The target was a virion structural protein, or possibly one domain of it. Its binding site lay mostly on beta strands, with a short loop and one helical residue, and mixed aromatic, polar and charged side chains.

Target sequence: MTFSVSKYKEKAPQIEAVEFRDMADAGLLANFAKAESFNAHVPNGELTLFLTASRFITLSVSDVLIKNGEEVSVMKGEDFYKQYEPA

The binder was a 123-residue nanobody (VHH), starting from this sequence: EVQLVESGGGVVQPGRSLRLSCAASGFTLSSHVMHWVRQAPGKGLEWIGNIREGGIKIYNPSLKSLVTISRDDSTNTLYLQMNSLRAEDTAIYYCARTDSYTKEVDVGDLEYWGKGTLVTVSS

Predicted structure:
Amino acid sequence: MTFSVSKYKEKAPQIEAVEFRDMADAGLLANFAKAESFNAHVPNGELTLFLTASRFITLSVSDVLIKNGEEVSVMKGEDFYKQYEPA
Amino acid sequence: EVQLVESGGGVVQPGRSLRLSCAASGFTLSSHVMHWVRQAPGKGLEWIGNIREGGIKIYNPSLKSLVTISRDDSTNTLYLQMNSLRAEDTAIYYCARTDSYTKEVDVGDLEYWGKGTLVTVSS
């Protein structure tokens, strides 16, 4: 019988994300989030994604929409790129 | 102390209109995000819409054509106008406040709620 010690590295967590860059992408962002519907408030540059009857997310331009498994969330872009790197 | 008191509920016939009020004290309505939420018998919470600083409003798309939210800053009172009421609009109606503007809202997590006012739509 051989006793041995091996080195292992913890796997990095992975998420999917998409930046809100243009209101023209509203439908694509809604599809990414599996939102039931959305509202675009063009004067303020805000996009609201209605996830359920009781839950919604509002994005401003440059915010990043994050999907971790089935969980959807939003971060400001500047915070997101400090915390995450491309896989 | 923060207090929210809804009023204006009651029994109404289908097709009629009703205006609900939410009297706020302990804070200035125009400085916060205010929500209307309802709960039908045996159902979960349903978000109706909100109003925030600058008078900006967002509505639940399924209810958008039936409701209007407004605010009177001089009386610190929030309103919900409901039109063409149906039996399925029977619910307890709540006003609620967000502690601060946030990008993500789950209405079950709102901290400040009124006691609610019952609306019954019945022929």
């Amino acid at each position: 019988m051989t006793f041995s010690v091996s080195k292992y590295k913890e796997k990095a967590p992975q998420i999917e994300a998409v930046e809100f860059r243009d209101m023209a992408d509203a439908g694509l962002l809604a599809n990414f989030a599996k939102a039931e519907s959305f509202n675009a408030h063009v004067p303020n540059g805000e996009l609201t994604l209605f996830l359920t009857a009781s839950r919604f997310i509002t994005l401003s331009v440059s915010d990043v929409l994050i999907k971790n498994g089935e969980e959807v969330s939003v971060m400001k872009g500047e915070d997101f790129y400090k915390q995450y790197e491309p896989a | 102390e923060v207090q929210l008191v809804e009023s204006g509920g009651g029994v109404v016939q289908p097709g009629r209109s009703l205006r609900l009020s939410c009297a706020a004290s302990g804070f200035t309505l125009s400085s916060h995000v205010m929500h209307w939420v309802r709960q039908a018998p045996g159902k979960g919470l349903e978000w109706i819409g909100n109003i925030r600083e600058g008078g900006i409003k967002i509505y639940n798309p399924s209810l958008k054509s039936l409701v209007t939210i407004s605010r009177d800053d001089s009386t610190n009172t929030l309103y919900l106008q409901m039109n063409s009421l149906r039996a399925e609009d029977t619910a307890i109606y709540y006003c609620a406040r967000t502690d601060s503007y946030t990008k993500e809202v789950d209405v079950g997590d709102l901290e400040y709620w009124g006691k609610g006012t019952l609306v019954t739509v019945s022929s």

All structures and binding outcomes described here were computed rather than measured. Residues are numbered sequentially along each chain, not by an antibody scheme.

In the starting model, the binder's third variable loop (CDR3) ran along the target, with K103, V105 and V107 making backbone hydrogen bonds to target T58, F56 and S54, respectively. Binder W47, in the framework, lay against target F50 and F56, and CDR2 added further contacts. Each candidate was made from the running best, initially the starting design.

## Candidate 1: I56Q+V107Q

Binder I56, in CDR2, grazed target N44, while V107 rested against target S54 and bonded to its backbone. The binder with I56Q+V107Q was predicted to be a far weaker hit than the running best. It could not be placed reliably on the target, so its contacts were unknown, and neither replacement could be blamed alone.

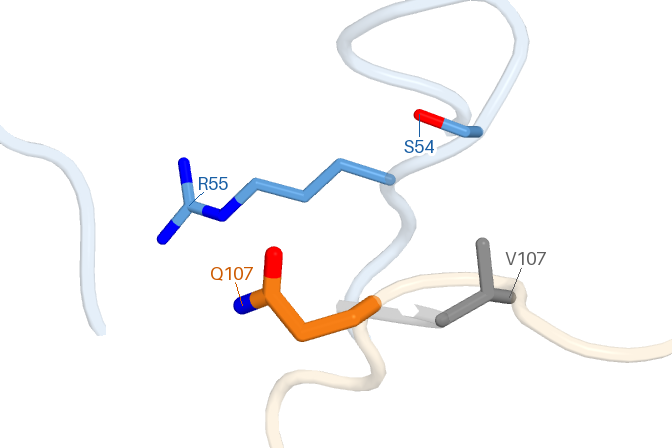
V107Q beside target S54 and R55, with the old side chain gray, the new one orange and target residues blue, as in all close-ups. Dashes in these pictures mark polar contacts in a single prediction; some don't hold up in repeat predictions, and the text doesn't count them.

## Candidate 2: N50Q

Binder N50, in CDR2, only brushed target F56. Predicted binding after N50Q was on par with that of the running best. The longer amide still only brushed F56, and binder D106 lost its contact with target R55 at no evident cost. The replacement was not kept.

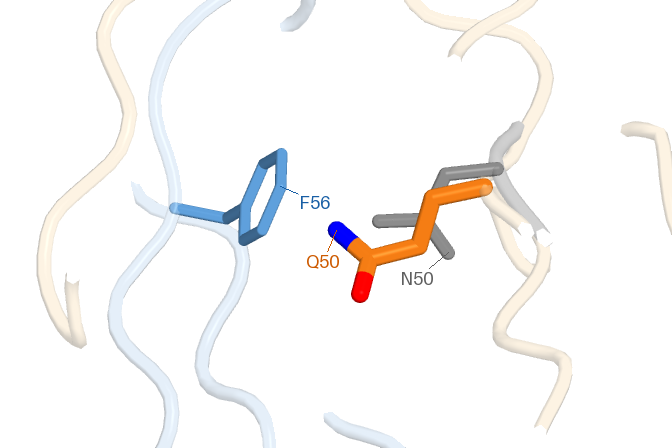
N50Q beside target F56.

## Candidate 3: I56M+D106E

Binder I56 made marginal contact with target N44, and D106, in CDR3, lay against target R55. The modelled grip of the I56M+D106E variant tightened, and it became the running best. M56 packed against target H41, while E106 contacted and hydrogen-bonded to target S54. Extra reach probably opened up these partners, though this comparison did not separate the two contributions.

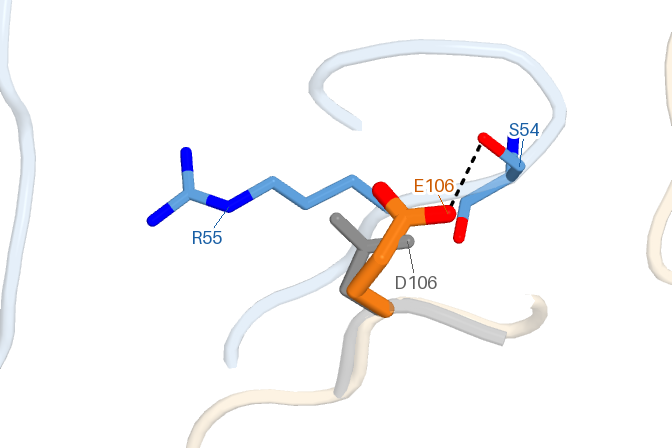
D106E beside target S54 and R55.

## Candidate 4: M56N

The binder's new M56 rested on target H41. Per the model, binding after M56N moved downward relative to the running best. Asparagine lost that contact and merely grazed target N44, suggesting that packing against the histidine ring was useful.

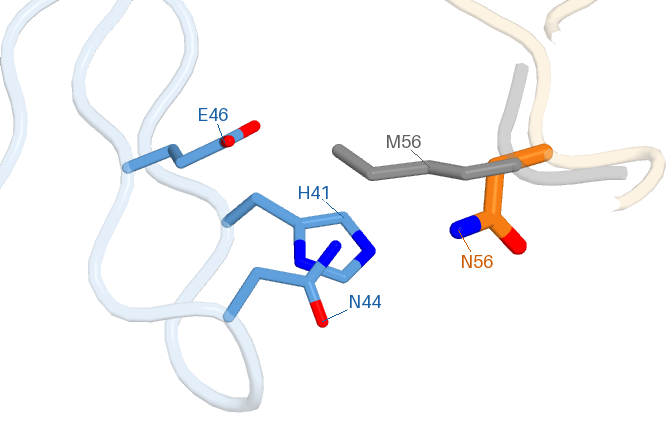
M56N beside target H41, N44 and E46.

## Candidate 5: Y59I+E104M

Binder Y59, in CDR2, skimmed target F50. E104, in CDR3, formed a salt bridge with target R55, packed against I57, S73 and V74, and hydrogen-bonded to the V74 backbone. With Y59I+E104M, predicted binding worsened.

I59 remained peripheral. M104 touched target R55 and I57 but lost both polar interactions, and a new salt bridge from binder E106 to R55 did not make up the difference. Losing glutamate 104 seemed the likelier cause, although it was not isolated here.

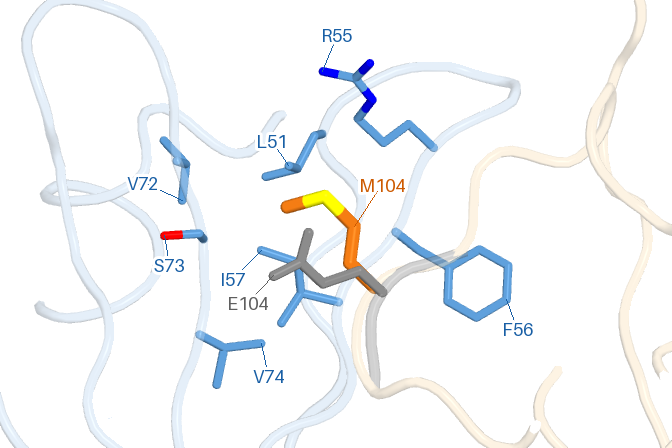
E104M beside target residues including R55, I57, S73 and V74.

## Candidate 6: K103F

Besides its backbone bond to target T58, binder K103 formed a salt bridge with target D63 and lay against V74 and K76. In the K103F variant, predicted recognition of the target was far poorer than in the running best. No dependable complex emerged. Phenylalanine probably failed because a rigid, neutral ring cannot supply lysine's flexible chain and positive tip.

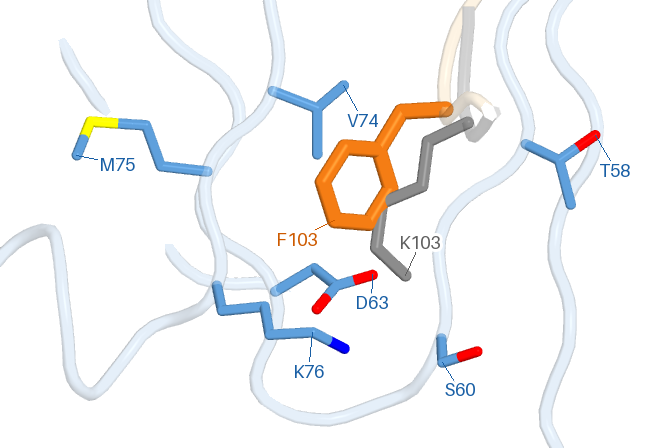
K103F beside target residues including T58, D63, V74 and K76.

## Candidate 7: V105Y

Binder V105, in CDR3, both packed against target F56 and bonded to its backbone. The binder with V105Y was a far weaker predicted hit than the running best. Its position on the target was uncertain, but tyrosine may have been too large to let the two backbones pair.

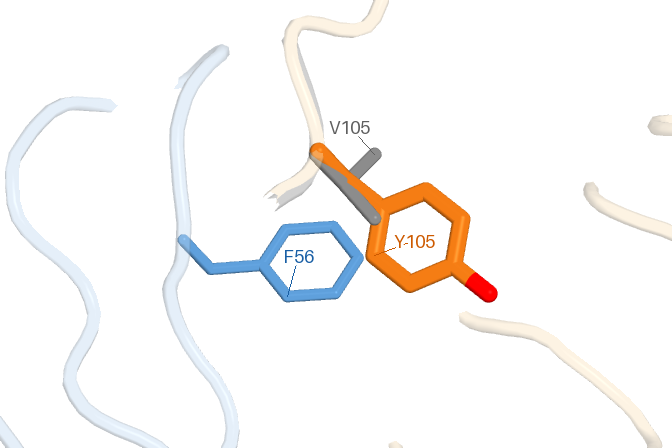
V105Y beside target F56.

## Candidate 8: V105I

This replacement added just one carbon to the same binder valine against target F56. Computed binding after V105I was worse than that of the running best. Isoleucine kept both the backbone bond and the packing, so the contacts did not explain the loss. Together with the tyrosine result, it suggested a tight size limit.

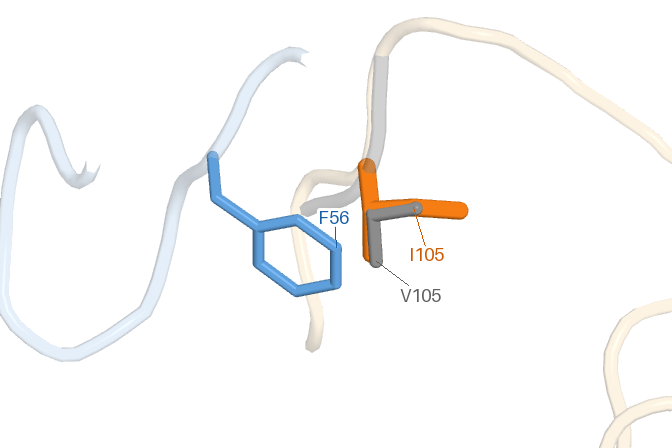
V105I beside target F56.

## Candidate 9: M56T

Binder M56, lying against target H41, was replaced with threonine. The predicted grip of the M56T variant neither tightened nor loosened appreciably, and methionine stayed. T56 kept the H41 contact and added a hydrogen bond to target N44. Since asparagine had lost H41 and fared worse, that contact seemed to matter more than side-chain length.

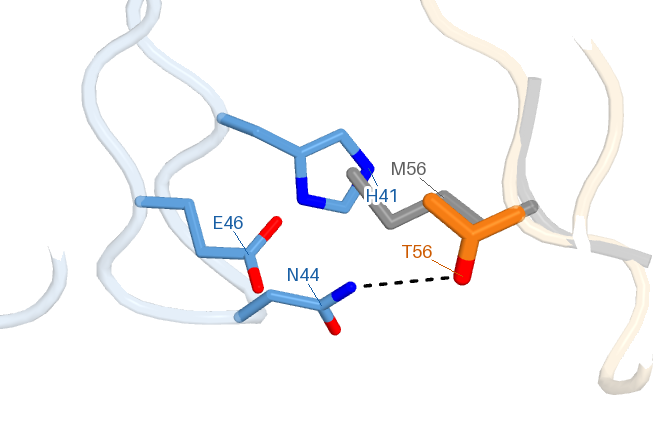
M56T beside target H41, N44 and E46.

## Candidate 10: M56L+V107P

Binder M56 touched target H41, and V107 held target S54 through packing and a backbone bond. Per the model, binding after M56L+V107P moved sharply downward, leaving no trustworthy arrangement to inspect. Proline restricts the backbone and lacks an amide hydrogen, so it may have disrupted pairing with S54, but an effect of leucine could not be excluded.

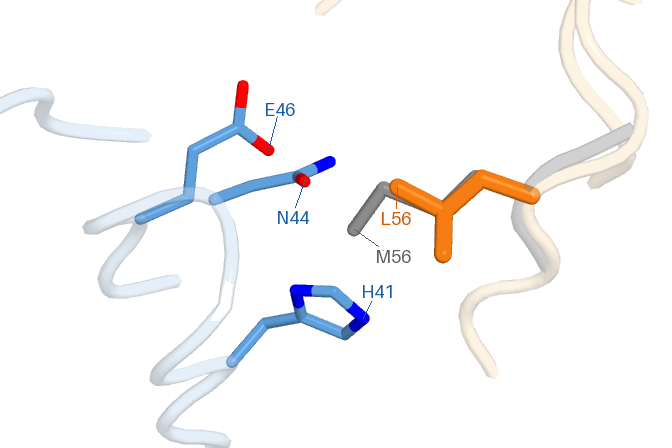
M56L, with the variant laid onto the earlier design's pose, beside target H41, N44 and E46.

## Candidate 11: H35W

Binder H35, in CDR1, scarcely reached target F56. The predicted consequence of H35W was that binding worsened. Yet W35 packed against F56, and binder W47 gained contact with target S54 and a hydrogen bond to the A53 backbone. These gains left the result unexplained: more contacts did not guarantee a better design.

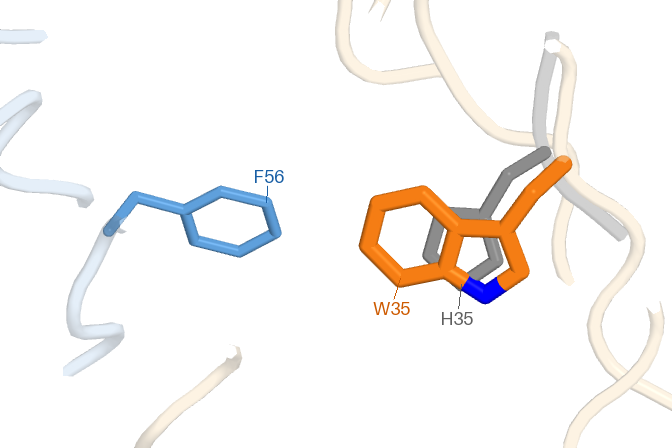
H35W beside target F56.

## Candidate 12: R52G

Binder R52, in CDR2, formed a salt bridge with target E46. In the R52G variant, modelled recognition was far poorer than in the running best, and no reliable placement was found. Removing the charge pair was a plausible cause, although glycine could also have made the loop more flexible.

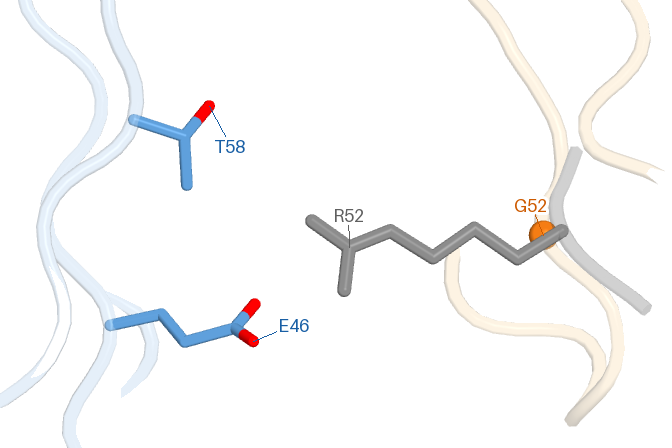
R52G beside target E46 and T58.

## Candidate 13: Y59M+V105Y

Binder Y59 lightly touched target F50, while V105 packed and paired backbones with target F56. The binder with Y59M+V105Y was predicted to be a far weaker hit than the running best, and its contacts could not be assigned. V105Y alone had already caused a large drop, so little could be learned about Y59M.

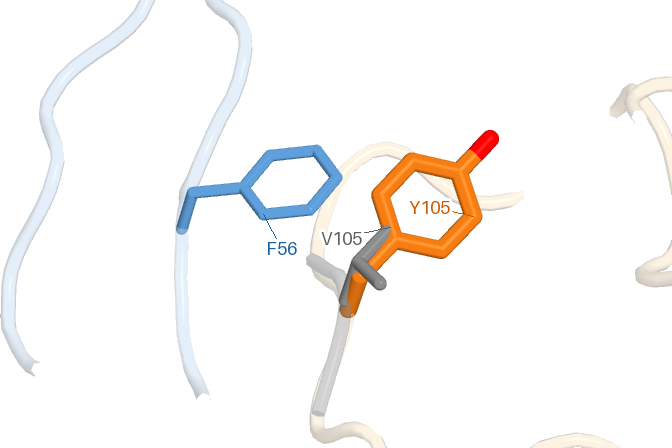
V105Y beside target F56.

## Candidate 14: I58L

In the running best, binder I58 in CDR2 made only glancing contact with target T48 and F50. Predicted binding after I58L was better than that of the running best, and the replacement was carried forward. L58 packed against target N39, T48 and F50. Leucine matches isoleucine in size but branches farther from the backbone, a shape that apparently fitted this surface more closely.

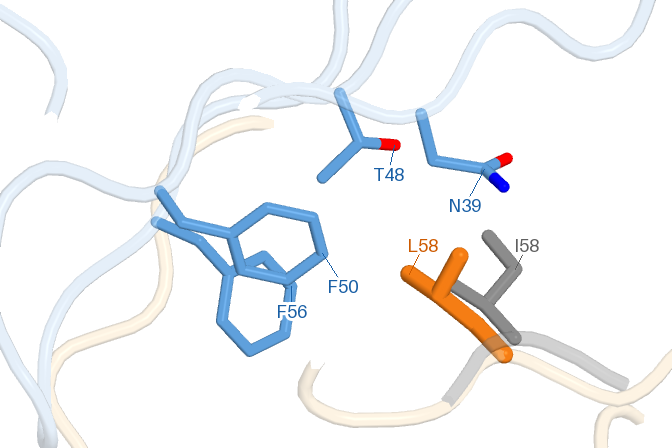
I58L beside target N39, T48, F50 and F56.

## Candidate 15: V107S

Binder V107, which lay against target S54 and bonded to its backbone, was now replaced alone. The modelled grip of the V107S variant loosened greatly, and no well-defined complex remained. Serine can make the same backbone bonds, so valine's nonpolar packing or preference for an extended backbone probably mattered. That reading also fitted the candidates containing Q107 and P107.

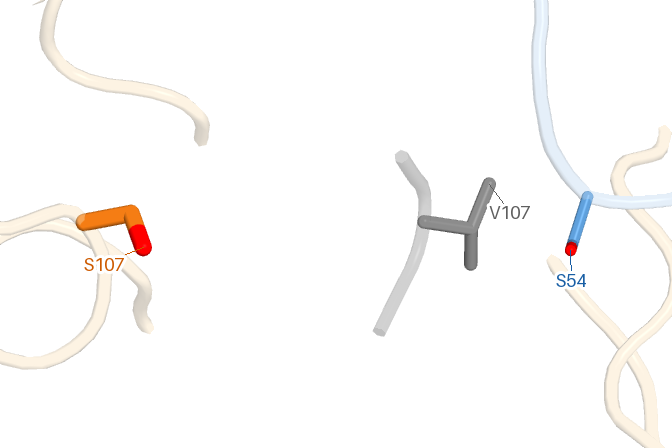
V107S, with the variant laid onto the earlier design's pose, beside target S54.

## Candidate 16: Y101F

Binder Y101, in CDR3, just grazed target T58. Per the model, binding after Y101F moved upward, and this candidate became the running best. F101 packed against T58, perhaps because removing the hydroxyl let the ring settle closer.

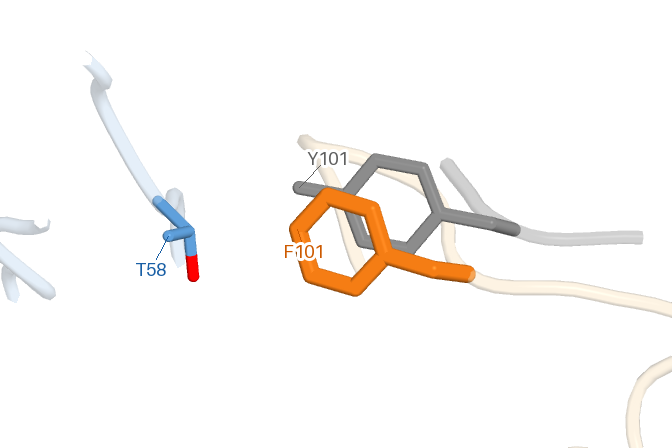
Y101F beside target T58.

## Candidate 17: E104H

Binder E104 paired its charge with target R55, touched I57, S73 and V74, and hydrogen-bonded to the V74 backbone. With E104H, computed binding worsened. H104 hydrogen-bonded to R55 and packed against R55 and I57, but lost the salt bridge and the S73 and V74 contacts. Methionine had lost the same interactions, suggesting that this position needed glutamate's charge and reach.

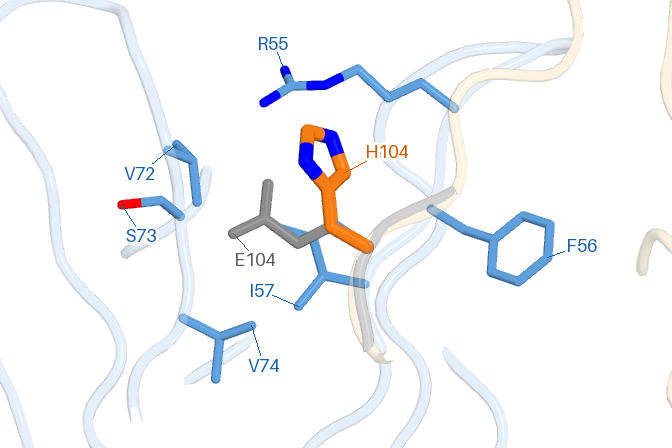
E104H beside target residues including R55, I57, S73 and V74.

## Candidate 18: R52N

Binder R52, the salt-bridge partner of target E46, became a shorter, neutral asparagine. In the R52N variant, predicted recognition was far poorer than in the running best. N52 made no consistent target contact, and binder F101 lost its packing against target T58. With both glycine and asparagine faring badly, arginine's long, charged side chain appeared to be an anchor.

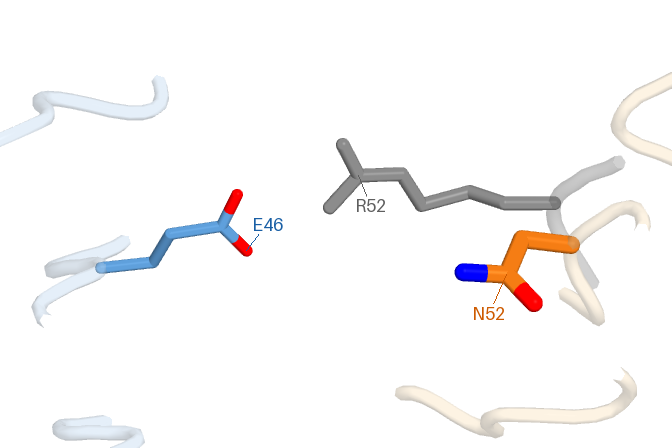
R52N beside target E46.

## The overall best and what the target favored

Candidate 16, carrying I56M+I58L+Y101F+D106E, was the overall best. It was predicted to bind far better than the start, with a confidently modelled interface.

Final sequence: EVQLVESGGGVVQPGRSLRLSCAASGFTLSSHVMHWVRQAPGKGLEWIGNIREGGMKLYNPSLKSLVTISRDDSTNTLYLQMNSLRAEDTAIYYCARTDSFTKEVEVGDLEYWGKGTLVTVSS

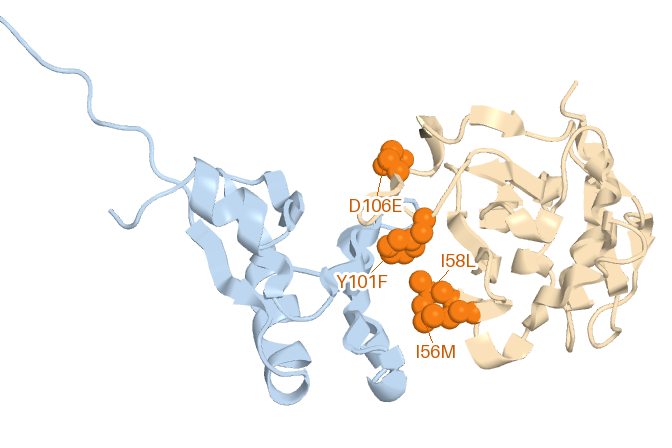
The whole final complex, with the target pale blue, the binder pale orange and side chains that differ from the start as orange spheres.

The predictions favored a binder whose CDR3 paired with the target backbone at S54, F56 and T58, with compact valines at binder positions 105 and 107. They also favored three salt bridges: binder R52 to target E46, binder K103 to target D63, and binder E104 to target R55.

Around that core, the preferred binder residues were leucine at 58 against target N39, T48 and F50, phenylalanine at 101 against target T58, and methionine or threonine at 56 against target H41. Binder E106 bonded to target S54 and framework W47 covered target F50 and F56, though neither was tested alone. The changes to avoid, by these predictions, were neutralizing any of the three charged anchors, enlarging binder position 105, trading V107 for a small polar residue, and placing tryptophan at 35.